# Fitting a minibinder to a Rhodopirellula plasmid stabilization protein

The surface this binder covers belongs to a plasmid stabilization system protein from Rhodopirellula. It is mostly helical, with a hydrophobic patch bordered by charged side chains and polar loops.

Target sequence: MQVSWTDYAVSDLLAIRDYIGRDSDKFADLIFERIVEQTERLLEYPDAGSIVPEFGREDVSEIQVNSYRVVHQIFDDEVRVLTVSHATAPSAIQVGDGP

Starting minibinder, 85 residues: SFRELLKKLSPEEIKKVVEVEMKMMRKEAERIVKNRKPEESPDETLNRVLDVMLFYQGKFAGHPGGFLGESFDEALDEVEAALAQ

Modelled complex:
């Protein structure tokens, strides 16, 4: 089982790092590392997230890391990260089927 | 709201507000470390400090950055030093 990041999710991560990094690179690096670490824990605990009702799908869930939500899909062999956004922001990402 | 207040302030007044808020942020970070429970790991303590820092950074979300970094770096250095004991 592996974690994959969509191009959109990678762009989200870089934007978050740049935003925090305007004040402190050290702070930005710590938040970035925590987002990646907590997302990778889904490989051990795939049911840790909460279903995101707006998608109406049981395979789309979210975890919260500090102030950020990590929206992801769970498949048999893959955790696919769809977006990373501030916890209050709505998600507009398209959800794909399967690996 | 705090963000509405910032819109009404001069650059000099904003600098004074930043000083007050950063002192409060650092005091909160010190309290988190000082009052941590024995079973709390250093990583868990650091994460609680990061939550505080995100809260204070968010207060200035509508303002150009760059004024907060020294206080953030000093708070992180102090926390890491205390947790490395």
């Amino acid at each position: 089982m592996q974690v994959s990041w969509t191009d959109y999710a990678v762009s989200d991560l870089l934007a978050i790092r740049d935003y925090i990094g305007r004040d402190s690179d050290k702070f930005a690096d710590l938040i970035f590392e925590r987002i990646v670490e907590q997302t990778e824990r889904l490989l051990e605990y795939p049911d840790a997230g909460s279903i995101v009702p707006e998608f109406g799908r049981e395979d789309v869930s979210e975890i919260q890391v500090n102030s950020y939500r990590v929206v992801h899909q769970i498949f048999d062999d893959e955790v696919r990260v769809l977006t990373v956004s501030h916890a209050t922001a709505p998600s507009a990402i398209q959800v794909g089927d399967g690996p | 709201s705090f963000r509405e207040l910032l819109k009404k302030l001069s650059p000099e007044e904003i600098k004074k507000v930043v000083e007050v808020e950063m002192k409060m942020m650092r005091k909160e970070a010190e309290r988190i470390v000082k009052n941590r429970k024995p079973e709390e790991s250093p990583d868990e303590t650091l994460n609680r400090v990061l939550d505080v820092m995100l809260f204070y950074q968010g207060k200035f979300a509508g303002h150009p950055g760059g004024f907060l970094g020294e206080s953030f770096d000093e708070a992180l250095d102090e926390v890491e030093a205390a947790l490395a004991q």

None of these binders was made or tested, so every structure and binding effect is a prediction.

The binder's third helix lays Leu50, Met53 and Leu54 against the patch formed by target Phe27, Leu30, Ile31 and Tyr68. The following loop passes target Asp23, and the fourth helix runs by target Ser24 and Lys26. Each mutant is built from the best design so far and compared with it. Residues belong to the binder unless marked as the target's.

## The third helix and its neighbors

How does D43W/N47W/L54I/G65E fare against the starting design?

Prediction: It fares far worse. Tryptophans replace Asp43, which forms a salt bridge with target Arg34, and Asn47, which hydrogen-bonds to target Asn66. Losing these polar links may be costly, but Leu54 and a loop glycine change too, and no reliable bound arrangement emerges.

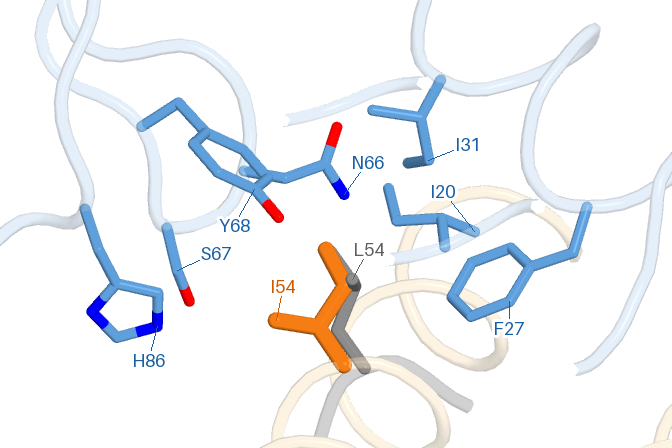
L54I near target Phe27, Ile31 and Tyr68, with the old side chain gray, the new one orange and target residues blue. Only one of the repeated predictions is pictured each time, with dashes for its possible hydrogen bonds; the text goes by what most predictions agree on, which may be fewer bonds.

Does N47H/D51G/L54K improve the predicted affinity?

Prediction: No, affinity is much poorer. Asn47 and Asp51 both hydrogen-bond to target Asn66, while Leu54 sits against target Phe27 and Ile31. The mutant cannot be placed with confidence. Charge in that patch and a helix-loosening glycine are both plausible liabilities.

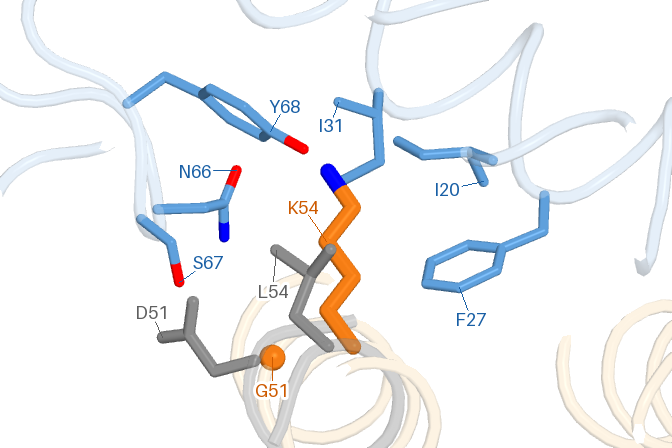
L54K and D51G, overlaid on the earlier pose near target Phe27, Ile31 and Asn66.

Claim: M24E/F55D/L68V makes a better predicted binder. Agree or disagree?

Prediction: Disagree; it's about equal, and the starting design stays. Positions 24 and 55 have no steady target contact before or after, and Val68 rests on target Asp23 as leucine did. Gln57 gains a hydrogen bond to the backbone of target Ile20, perhaps offsetting Phe72's lost packing on target Asp23 and Ser24.

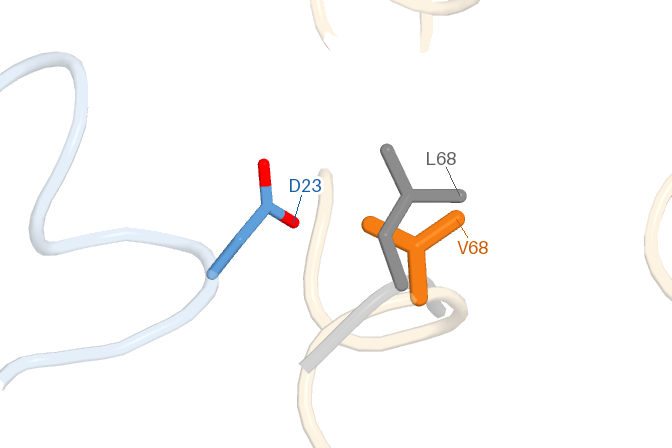
L68V beside target Asp23.

Where does N47S/F55D belong: predicted stronger, weaker or unchanged?

Prediction: Stronger binder, and it becomes the best design so far. Asn47 leaned on target Arg34 and bonded to target Asn66. Ser47 hydrogen-bonds to both and adds a backbone hydrogen bond to that asparagine, suggesting that a small polar residue fits well here. Asp55 makes no steady contact, though its contribution cannot be separated from serine's.

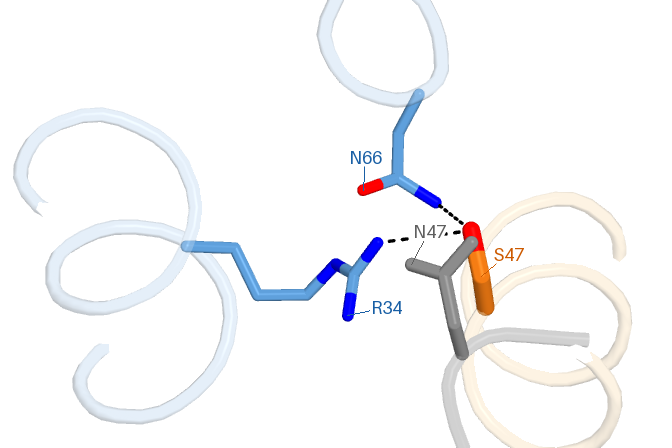
N47S with target Arg34 and Asn66.

## Around the target's Asp23 and Ser24

How does H63E/F72L/D77A compare with the best design so far?

Prediction: It fares worse. Ala77 gives up the salt bridge to target Lys26, and Glu63 loses histidine's faint contact with target Arg22. Leu72 still meets target Phe27 but, unlike phenylalanine, misses target Asp23 and Ser24. Gly66 also loses its backbone hydrogen bonds to the target, so the cost may be spread along this edge.

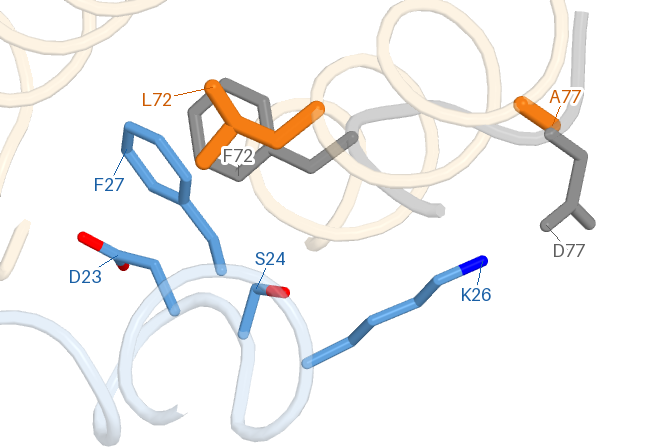
F72L and D77A with target Asp23, Ser24, Lys26 and Phe27.

Is L54Y/F72K expected to raise affinity?

Prediction: No, affinity falls sharply. Both original side chains lie against target Phe27, and the mutant finds no dependable position. Tyrosine may crowd the patch, while lysine trades an aromatic surface for a charge.

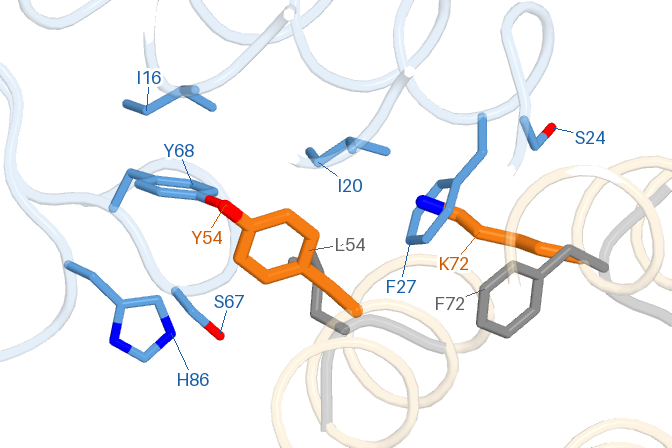
L54Y and F72K, overlaid on the earlier pose near target Ser24, Phe27 and Tyr68.

Claim: Q57H/L68V/F72L improves modelled binding. Agree or disagree?

Prediction: Agree, it binds better, and all three substitutions carry forward. His57 keeps glutamine's contact with target Tyr19 and hydrogen bond to target Asp23, and adds packing on target Ile20 and Asp23. A flat, polar ring seems suited to this mixed surface.

Val68 and Leu72 draw back from target Asp23, whose backbone partner in the binder switches from Gly66 to Gly62, and Ala61 meets target Tyr19. L68V and F72L each appeared earlier without a gain, which points toward histidine without isolating it.

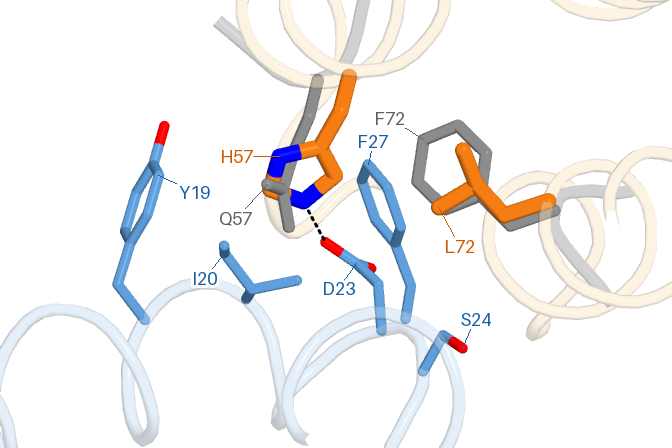
Q57H and F72L with target Tyr19, Ile20, Asp23, Ser24 and Phe27.

## The polar rim and the patch inside it

Is D43E/S47N/H57K/G62P a stronger, weaker or unchanged predicted binder?

Prediction: A much weaker binder. The substitutions disturb links to target Arg34 and Asn66 at one end and target Asp23 at the other, leaving no trustworthy complex. Lysine lacks histidine's flat ring and proline constrains the loop, so either could contribute.

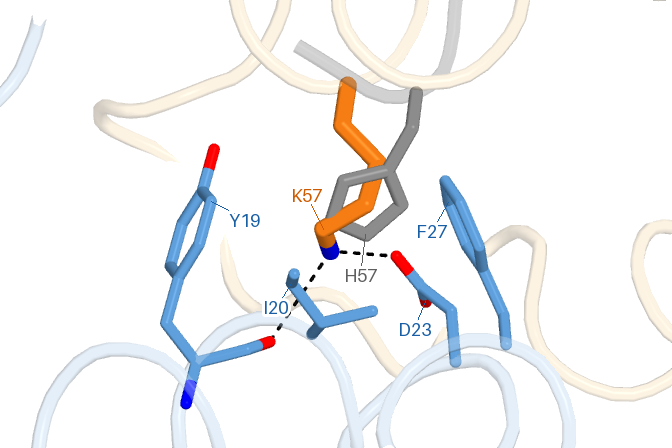
H57K among target Tyr19, Ile20, Asp23 and Phe27.

How does D43E/D73Q fare?

Prediction: It fares far worse. Glu43 only grazes target Arg34, where aspartate made a salt bridge. Gln73 trades a hydrogen bond to target Ser24 for packing on target Lys26. Both new side chains are longer, suggesting that reach matters as well as charge.

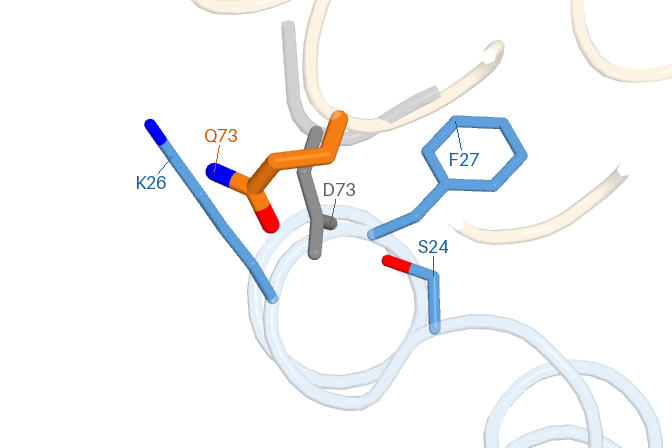
D73Q near target Ser24, Lys26 and Phe27.

Does D51H/L54Y bring better computed affinity?

Prediction: No, far poorer affinity. Rings replace Asp51, a hydrogen-bond partner of target Asn66, and Leu54, which nestles against target Phe27, Ile31 and Tyr68. Crowding is plausible, but the binder's placement is too uncertain to tell.

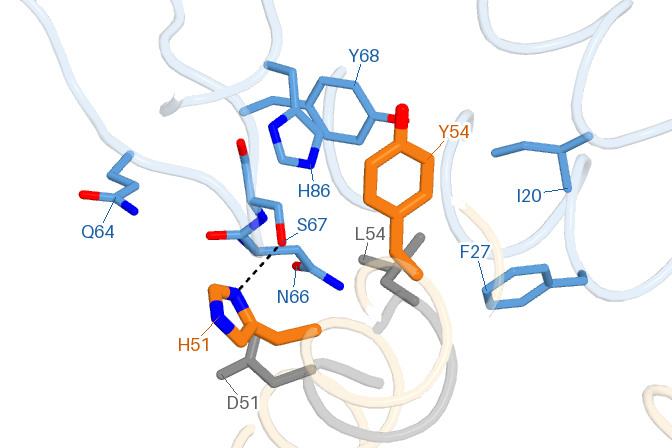
L54Y and D51H near target Phe27, Asn66 and Tyr68.

Claim: S47Q/D51Y/L54M/D73Q is predicted to bind better. Agree or disagree?

Prediction: Disagree; it binds far worse. Ser47, Asp51 and Leu54 all touch target Asn66, and Asp73 bonds to target Ser24. Each replacement is longer and may overshoot its partner, though there is no convincing complex to inspect.

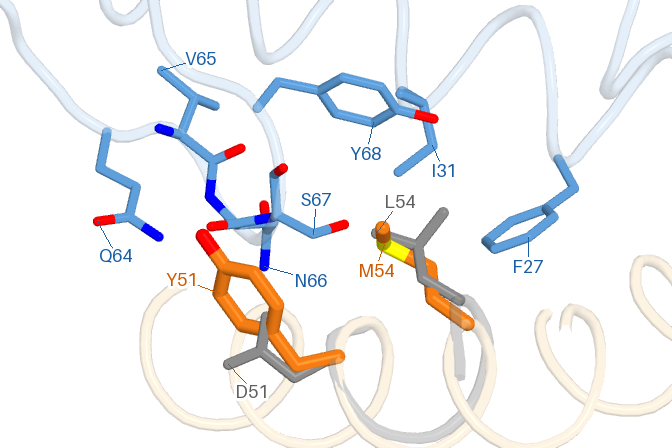
L54M and D51Y, overlaid on the earlier pose near target Phe27, Asn66 and Tyr68.

## The second helix and the interface edges

Which bin suits K27E/E28Q/S47D/H57Q: predicted stronger, weaker or unchanged?

Prediction: Weaker binder. Asp47 gains a salt bridge to target Arg34 but loses serine's side-chain hydrogen bond to target Asn66. Gln57 still bonds to target Asp23 but lacks histidine's packing on target Tyr19. Positions 27 and 28 stay off the interface. The new salt bridge apparently cannot cover the losses.

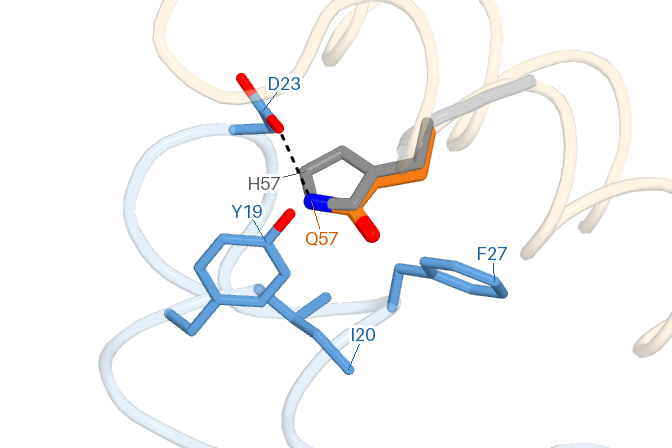
H57Q with target Tyr19, Ile20, Asp23 and Phe27.

How does I14V/M24E/R31A/H63Q measure up?

Prediction: It fares better and becomes the best design so far. None of the new side chains holds a steady target contact, and His63 only brushed target Asp23. Elsewhere, Phe67 now packs against that aspartate, Val68 takes over the backbone hydrogen bond from Gly62, and Asp51 settles against target Asn66. The effect may be indirect, and the contacts do not reveal which substitution matters.

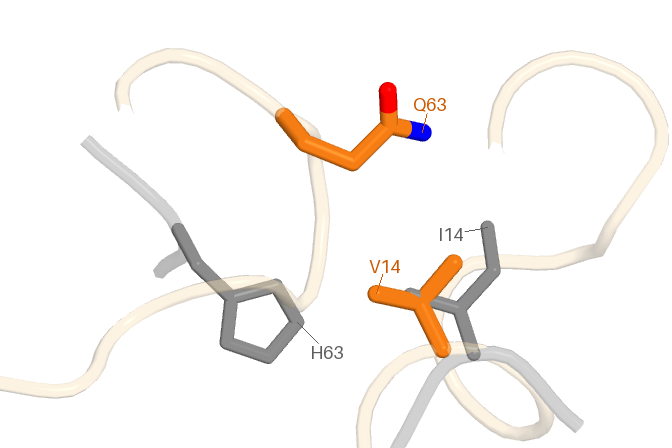
H63Q and I14V, with the earlier binder overlaid on the mutant's pose.

## The hydrophobic center and flanking loops

Does D51S/V68N/L76N improve the expected affinity?

Prediction: No, affinity is much poorer. Leu76 covers target Lys26, Phe27 and Leu30, a largely greasy contact that asparagine probably suits poorly. The partners of target Asn66 and Asp23 change too, and the mutant has no well-defined binding position.

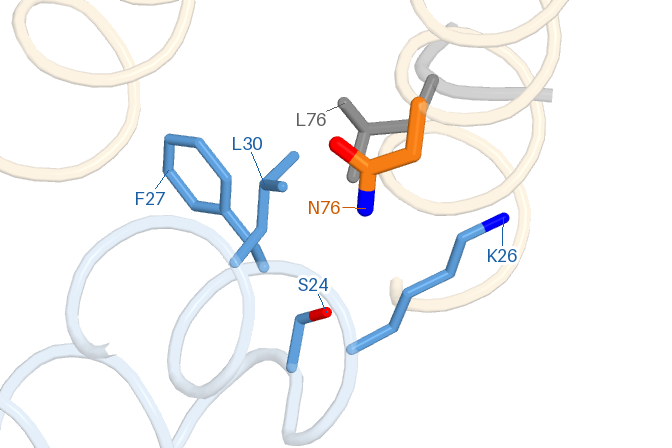
L76N, overlaid on the earlier pose near target Lys26, Phe27 and Leu30.

Claim: D51H/L54E/D73N strengthens computed binding. Agree or disagree?

Prediction: Disagree; it binds worse. His51 loses the hydrogen bond to target Asn66, while Asn73 preserves the one to target Ser24. Glu54 gives up leucine's packing on target Phe27 and Tyr68 but hydrogen-bonds to target Ser67. Finding that polar partner may soften the cost of a charge here.

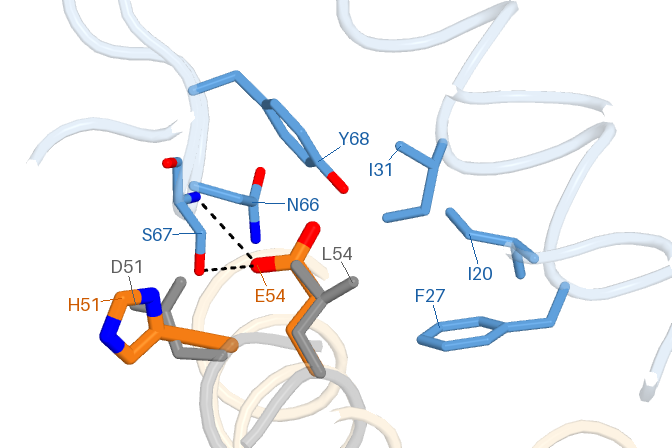
L54E and D51H with target Phe27, Ile31, Asn66, Ser67 and Tyr68.

Does D51T/V68R come out stronger, weaker or unchanged in predicted binding?

Prediction: Much weaker. Thr51 still hydrogen-bonds to target Asn66 but no longer packs against it. Arg68 hardly reaches target Asp23 despite its opposite charge, losing valine's packing and backbone hydrogen bond. Ala61 leaves target Tyr19 and Leu72 shifts from target Phe27 to Asp23, suggesting an unfavorable rearrangement around the binder's loop.

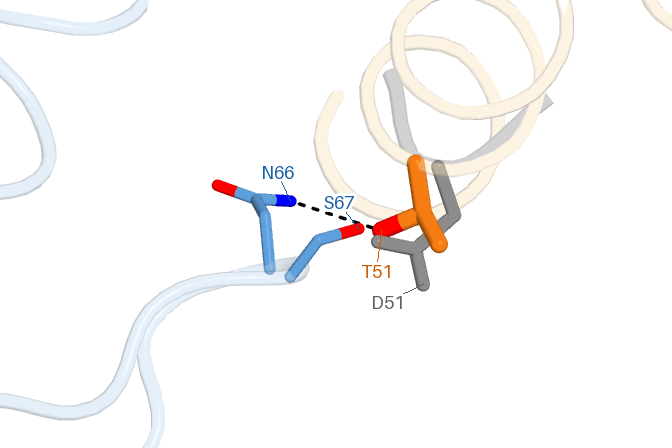
D51T beside target Asn66 and Ser67.

How does L50E/D51L/H57F fare against the best design so far?

Prediction: It fares far worse. Leu50 spans target Phe27, Leu30, Ile31 and Arg34, so glutamate probably buries a charge. Leu51 and Phe57 cannot make their predecessors' side-chain hydrogen bonds to target Asn66 and Asp23. No clear bound structure emerges to distinguish these causes.

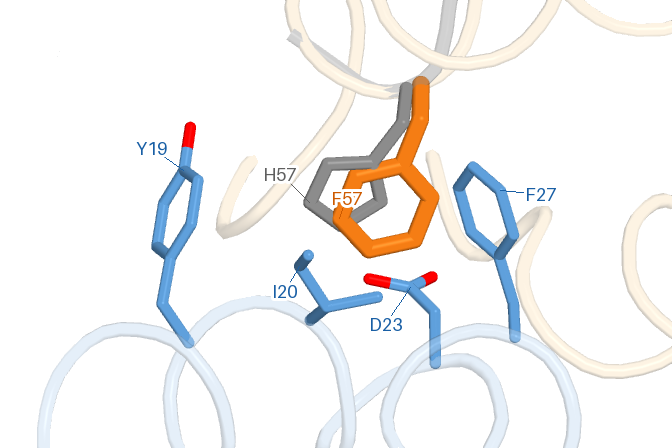
H57F, overlaid on the earlier pose near target Tyr19, Ile20 and Asp23.

## The whole interface

The best design overall combines N47S/F55D, Q57H/L68V/F72L and I14V/M24E/R31A/H63Q, and is predicted to bind far better than the start.

Final sequence: SFRELLKKLSPEEVKKVVEVEMKEMRKEAEAIVKNRKPEESPDETLSRVLDVMLDYHGKFAGQPGGFVGESLDEALDEVEAALAQ

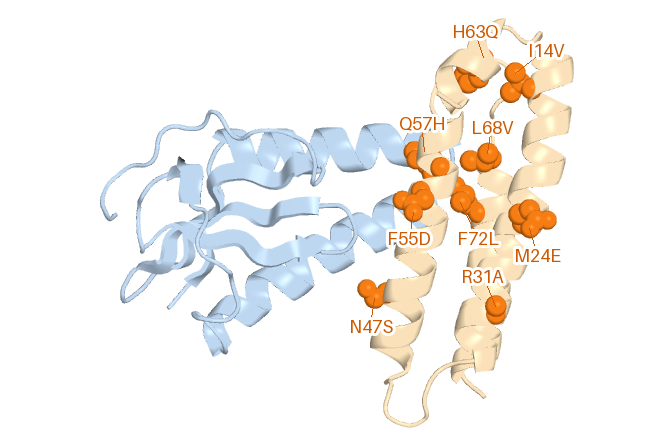
The final complex, with the target pale blue, the binder pale orange and side chains that differ from the start as orange spheres.

The predictions favor an aliphatic center around target Phe27: leucines at binder positions 50, 54 and 76, supported by Met53 and Leu72. Around it they favor short polar side chains, with Asp43 facing target Arg34, Ser47 and Asp51 facing target Asn66, and Asp73 facing target Ser24. The acidic Asp77 and Glu80 pair with target Lys26. At target Asp23, the preferred arrangement combines His57, a ring that both packs and hydrogen-bonds, with a close-fitting loop carrying Val68.

The predictions argue against charged or polar replacements for the central leucines, longer side chains at positions 43 and 73, and arginine at 68. Every mutant that changes Asp51 or Leu54 loses predicted binding. Because all substitutions came in groups, these preferences are firmer as an overall pattern than at any one position.